Nanobody variants against N-(5'-phosphoribosyl)anthranilate isomerase

A valine, the penultimate residue of the N-(5'-phosphoribosyl)anthranilate isomerase sequence studied, lay in a largely hydrophobic site where the two ends of the chain met. All structures and effects on binding were predicted computationally, not measured.

Target sequence: MKIKVCGMKFPGNIRDLSKLPVCYMGMIFYDKSPRFADGLTFADVNILPSHIQRVGVFVNADIDFIMEKVNKYNLGLVQLHGSESAAFCKELDKTIPVIKAFNVSDISDFGQTKVYEDACSYFLFDTKTPQHGGSGLKFDWQILDAYTGKRNFFLSGGISAGDTESIKKIQHPKFYGIDLNSKFETEPGLKDITQLQQFIKALVL

Starting nanobody: QLQLVESGGGLVQAGGSMRLSCAASRNAGFLNVGWHRQAPGKQRELVAKIVMDITVYADSVKGRFTISRDNTKNTVYLQMNSLKVEDTAVYYCAASNDILKFDYWGQGTQVTVSS

Numbering ran sequentially along each chain, not by an antibody scheme. In the starting binder, CDR2 residues K49, V51 and I54 and CDR3 residue I99 surrounded that valine, target V204, while binder M52 covered target K19, L20 and P21. Each variant was made by changing the template, the best binder so far.

1. V to N at position 51, I to Y at position 54 and I to V at position 99 were predicted to impair binding severely. All three original side chains had touched target V204. The variant could not be placed reliably, possibly because this hydrophobic cluster was disrupted.

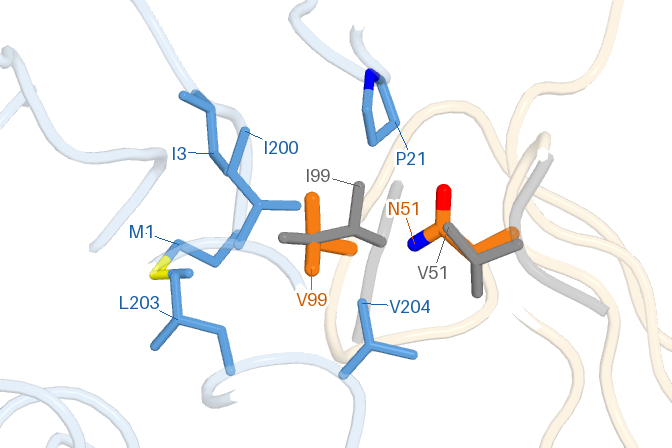
Changes I to V at position 99 and V to N at position 51 (old side chains gray, new orange), with target I3, P21 and V204 (blue). Only one of the repeated predictions is pictured each time, with dashes for its possible hydrogen bonds; the text counts only contacts that most of the models share.

2. Predicted affinity fell sharply with M to W at position 52, I to V at position 54 and D to Y at position 98. In the template, M52 had lain across target K19 to P21, and D98 had hydrogen-bonded to the backbone of target M1. No dependable complex emerged to show which change mattered.

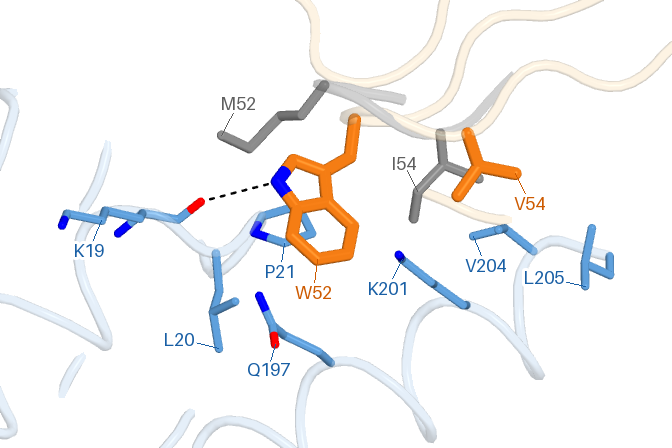
M to W at position 52 and I to V at position 54, near target K19, P21 and K201.

3. With M to Q at position 52, I to Q at position 54 and N to W at position 97, predicted affinity fell steeply. The binding mode became uncertain. Polar glutamines may have been poor substitutes for side chains resting on target L20, P21 and V204, although the tryptophan also replaced a residue whose backbone had hydrogen-bonded to target K2.

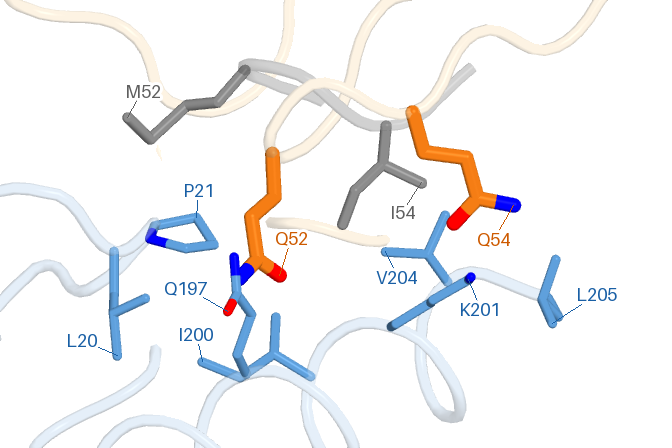
M to Q at position 52 and I to Q at position 54, with target L20, P21 and V204.

4. K to V at position 49, V to A at position 56 and I to L at position 99 were predicted to improve binding. Binder V49 stayed against target V204 without the lysine's hydrogen bond, and A56 touched target K201 as well as L205. Binder L99 kept the backbone hydrogen bond to target M1 and the packing against I3 and V204. The unchanged I54 newly reached target P21, Q197 and I200, suggesting that smaller neighbours let CDR2 settle closer. This variant became the template.

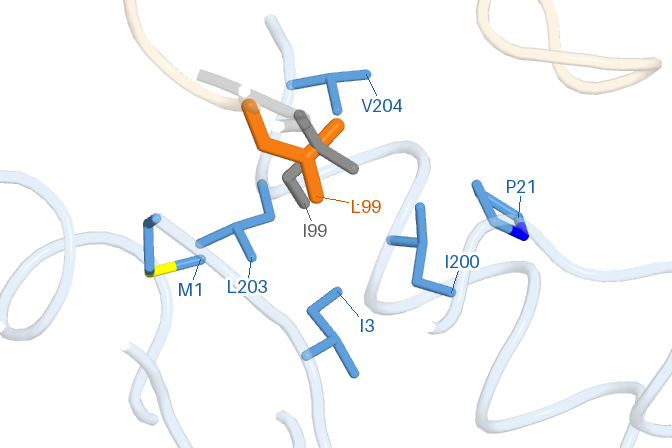
I to L at position 99, among target M1, I3 and V204.

5. A large fall in predicted affinity followed N to L at position 32, V to K at position 49 and A to V at position 56. Position 32 made no lasting contact in either form. Binder K49 recovered its hydrogen bond to the backbone of target V204, but I54 lost target P21, Q197 and I200, packing that may have been worth more.

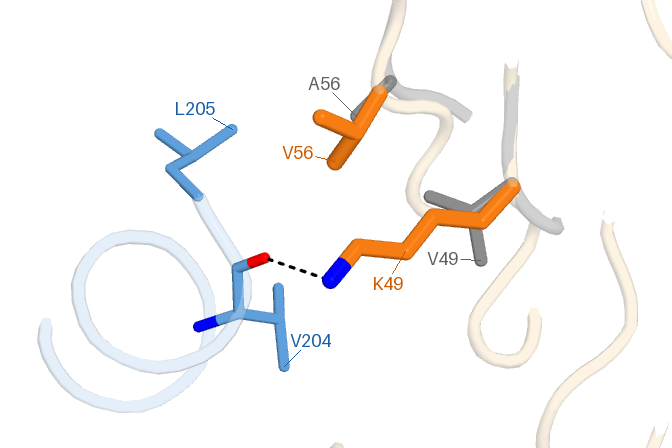
A to V at position 56 and V to K at position 49 beside target V204 and L205, with the old binder superposed on the new pose.

6. L to F at position 99 alone was predicted to impair binding. The ring added contacts with target M1, P21 and I200, and the backbone hydrogen bond survived, but binder L100 left target L203. The extra bulk may have disturbed the seating of CDR3.

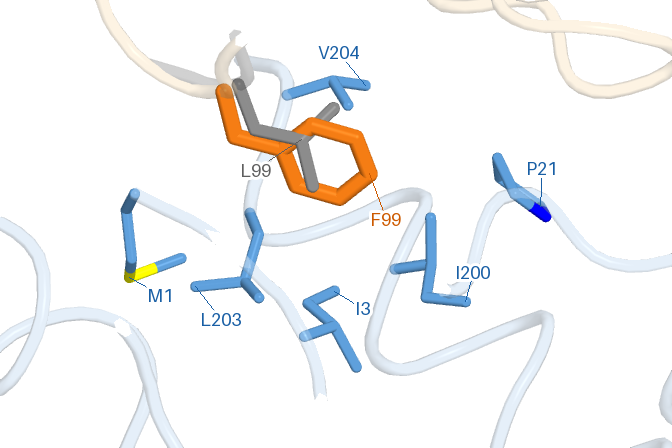
L to F at position 99, with target I3, P21 and I200.

7. Predicted affinity fell greatly on changing I to D at position 54. The isoleucine had nestled among target P21, Q197, I200 and K201, whereas the aspartate variant had no reliable placement. Burying a charge there probably cost more than the nearby lysine could repay.

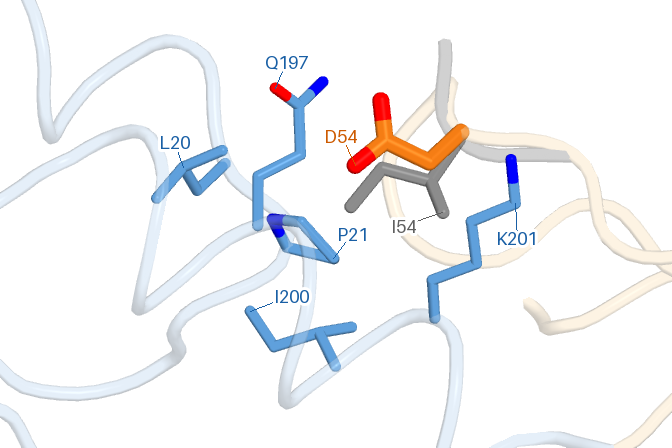
I to D at position 54 among target P21, I200 and K201, with the variant superposed on the earlier pose.

8. A to I at position 56 was predicted to impair binding strongly. The isoleucine added target V204 to the alanine's contacts, and binder L46 also reached it. However, binder V49, M52 and I54 lost target V204, L20 and Q197, respectively. A branched side chain here apparently gained packing at its neighbours' expense.

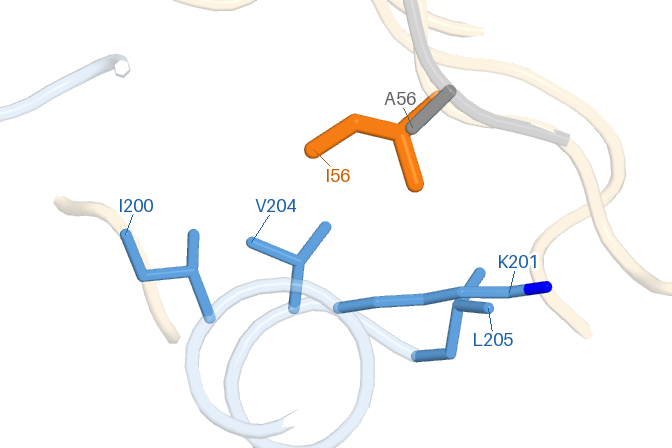
A to I at position 56 near target K201, V204 and L205, with the old binder superposed on the new pose.

9. Combining F to Y at position 30, L to E at position 99 and L to I at position 100 made predicted affinity fall sharply. Binder L99 had rested on target I3 and V204, and L100 on target M1, K168 and L203. No trustworthy complex was obtained, and a carboxylate in the hydrophobic site was a plausible but unisolated cause.

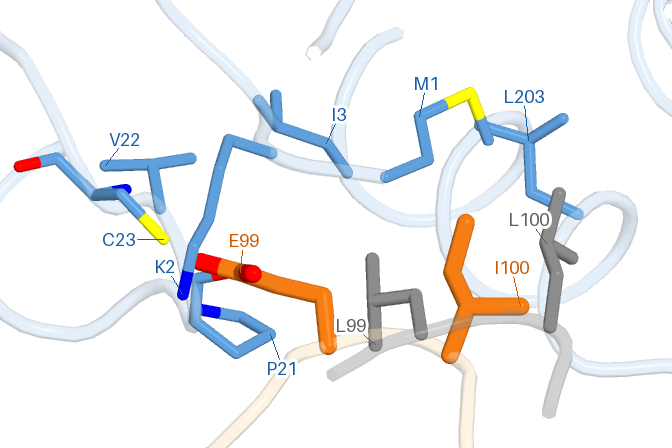
L to E at position 99 and L to I at position 100, with target M1, I3 and L203.

10. For F to I at position 30, A to V at position 56 and N to D at position 97, predicted affinity fell. Position 30 still lacked a stable contact, and position 97 still only grazed target K2. Binder V56 gained target V204, but I54 lost target I200 and L99 lost its backbone hydrogen bond, consistent with crowding at position 56.

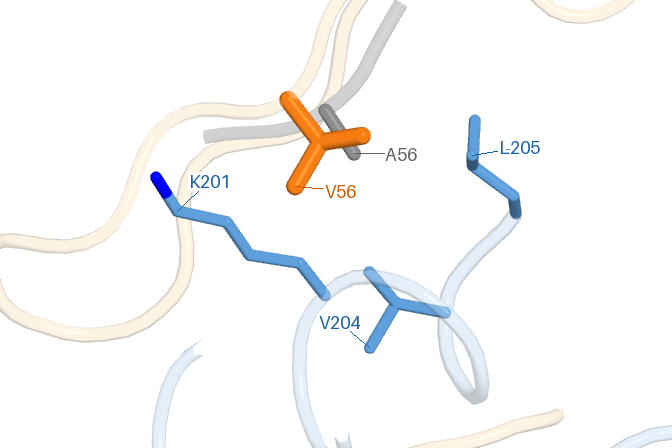
A to V at position 56, beside target K201, V204 and L205.

11. F to D at position 30, V to K at position 49 and A to V at position 56 were predicted to impair binding greatly. The binder shifted, with D30 hydrogen-bonding to target H51 and D103 forming a salt bridge with target K2. These polar gains apparently could not offset poorer packing: K49 and V56 merely brushed target V204, and I54 lost target P21 and Q197.

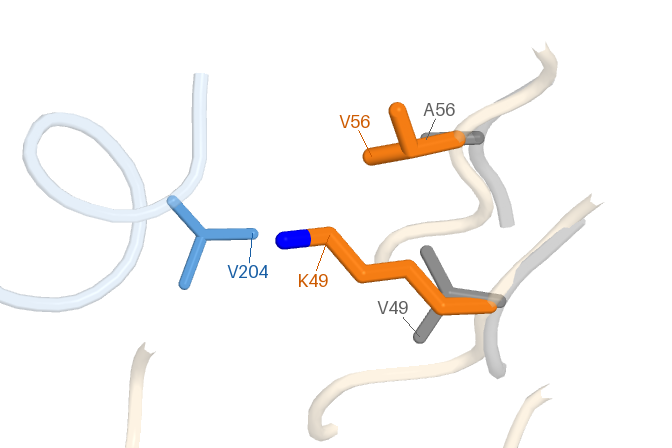
A to V at position 56 and V to K at position 49 near target V204, with the old binder superposed on the new pose.

12. Predicted affinity fell steeply after I to W at position 54, A to R at position 56 and L to T at position 99. Binder W54 spread onto target L20 and L205, and R56 hydrogen-bonded to the L205 backbone. Yet T99 did not reach target I3, and V49 left target V204. The added bulk may have compromised the central packing.

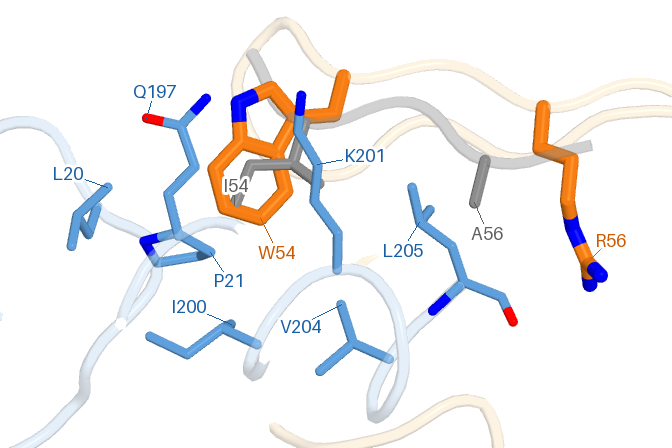
I to W at position 54 and A to R at position 56, with target P21, K201 and L205.

13. Together, F to W at position 30, L to N at position 99 and L to K at position 100 were predicted to impair binding severely. The leucines had touched both ends of the target chain, and the variant had no well-defined position. Their polar replacements were a likely cause, although the tryptophan could not be excluded.

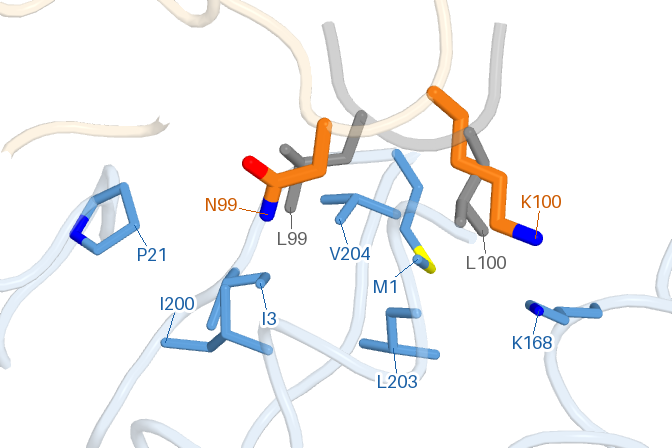
L to K at position 100 and L to N at position 99, near target M1, K168 and V204.

14. With V to W at position 51, predicted affinity fell. The tryptophan kept target P21 but not V204, and binder L100 lost target M1 and L203, which L99 picked up. Despite a new hydrogen bond from binder N97 to target K2, the large ring seemed to fit less well than valine.

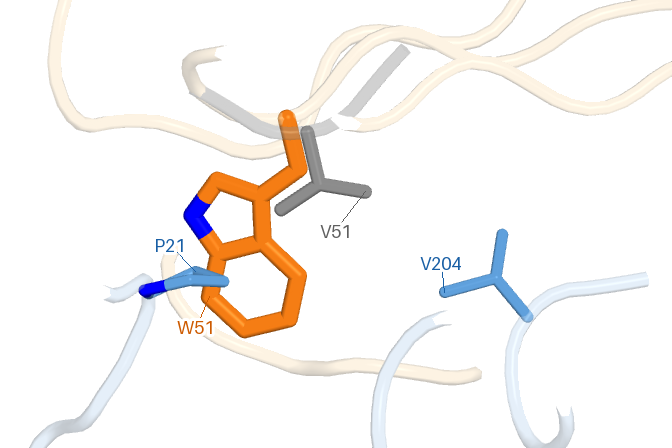
V to W at position 51, with target P21 and V204.

15. With F to L at position 30, predicted affinity rose. The phenylalanine had made no lasting contact, whereas the leucine lay against target H51, perhaps because its shape better suited the histidine ring. The change was carried into the template.

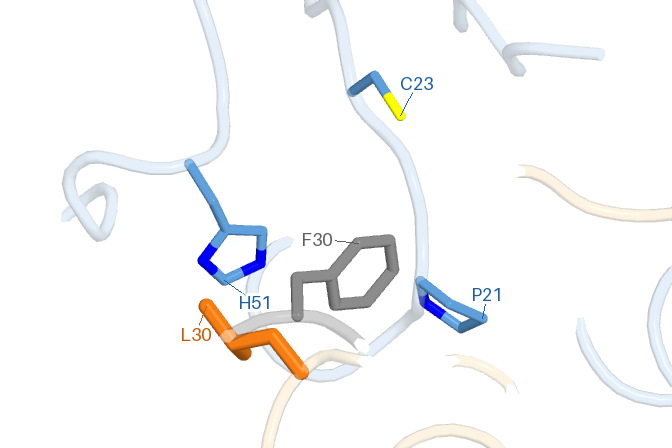
F to L at position 30, near target C23 and H51.

16. A to I at position 28, G to S at position 29 and Y to L at position 57 were predicted to improve binding. Positions 28 and 29 formed no stable contacts before or after, and position 57 still only skimmed target L205, so the contacts did not explain the gain. All three changes entered the template.

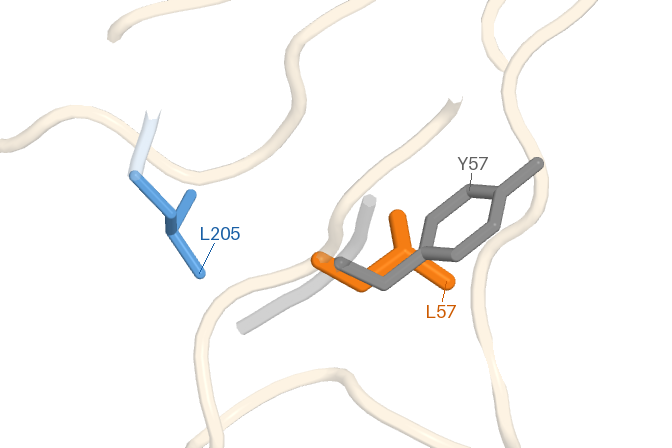
Y to L at position 57, beside target L205.

17. A fall in predicted affinity accompanied I to S at position 28, A to V at position 56 and D to E at position 103. Positions 28 and 103 remained without steady contacts. Binder V56 added target K201 and V204, while I54 lost target I200 and D98 moved from target K2 to M1. Crowding by valine was again plausible, though not isolated.

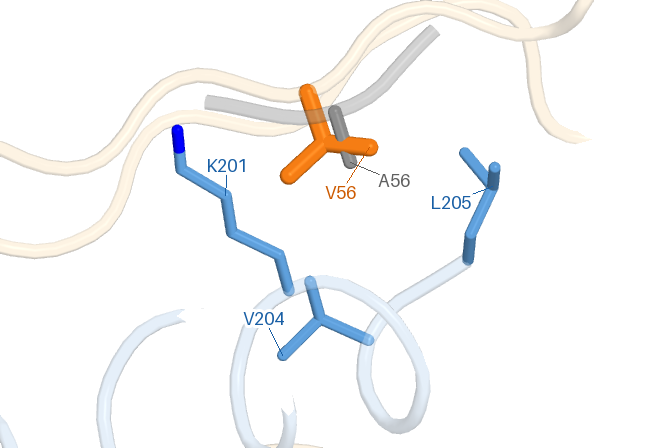
A to V at position 56, with target K201, V204 and L205.

Variant 16 was the best overall, with a confidently modelled interface and a predicted affinity far above that of the starting nanobody. It combined the changes of variants 4, 15 and 16.

Final nanobody: QLQLVESGGGLVQAGGSMRLSCAASRNISLLNVGWHRQAPGKQRELVAVIVMDITALADSVKGRFTISRDNTKNTVYLQMNSLKVEDTAVYYCAASNDLLKFDYWGQGTQVTVSS

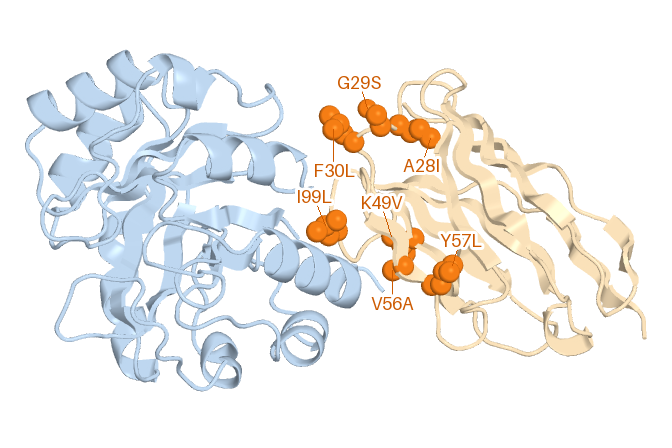
The final complex, with the target pale blue, the binder pale orange and side chains that differ from the start as orange spheres.

The predictions favored moderately sized hydrophobic side chains. In CDR2, I54 sat among target P21, Q197, I200 and K201, with M52 over target K19 to P21, V51 on target P21 and V49 on target V204. A small alanine at position 56 appeared to leave room for this packing. In CDR3, L99 bridged target I3 and V204 while hydrogen-bonding to the M1 backbone, L100 covered target M1, K168, L203 and V204, and D98 formed a salt bridge with target K2. In CDR1, leucine at position 30 engaged target H51.

The predictions disfavored aspartate at position 54, aromatic rings at positions 51 and 99, and side chains larger than alanine at position 56. Restoring lysine at position 49 or placing polar residues at positions 99 and 100 also fared poorly, though these were tested only alongside other changes. Extra contacts were generally not favored when they came at the cost of the surrounding aliphatic packing.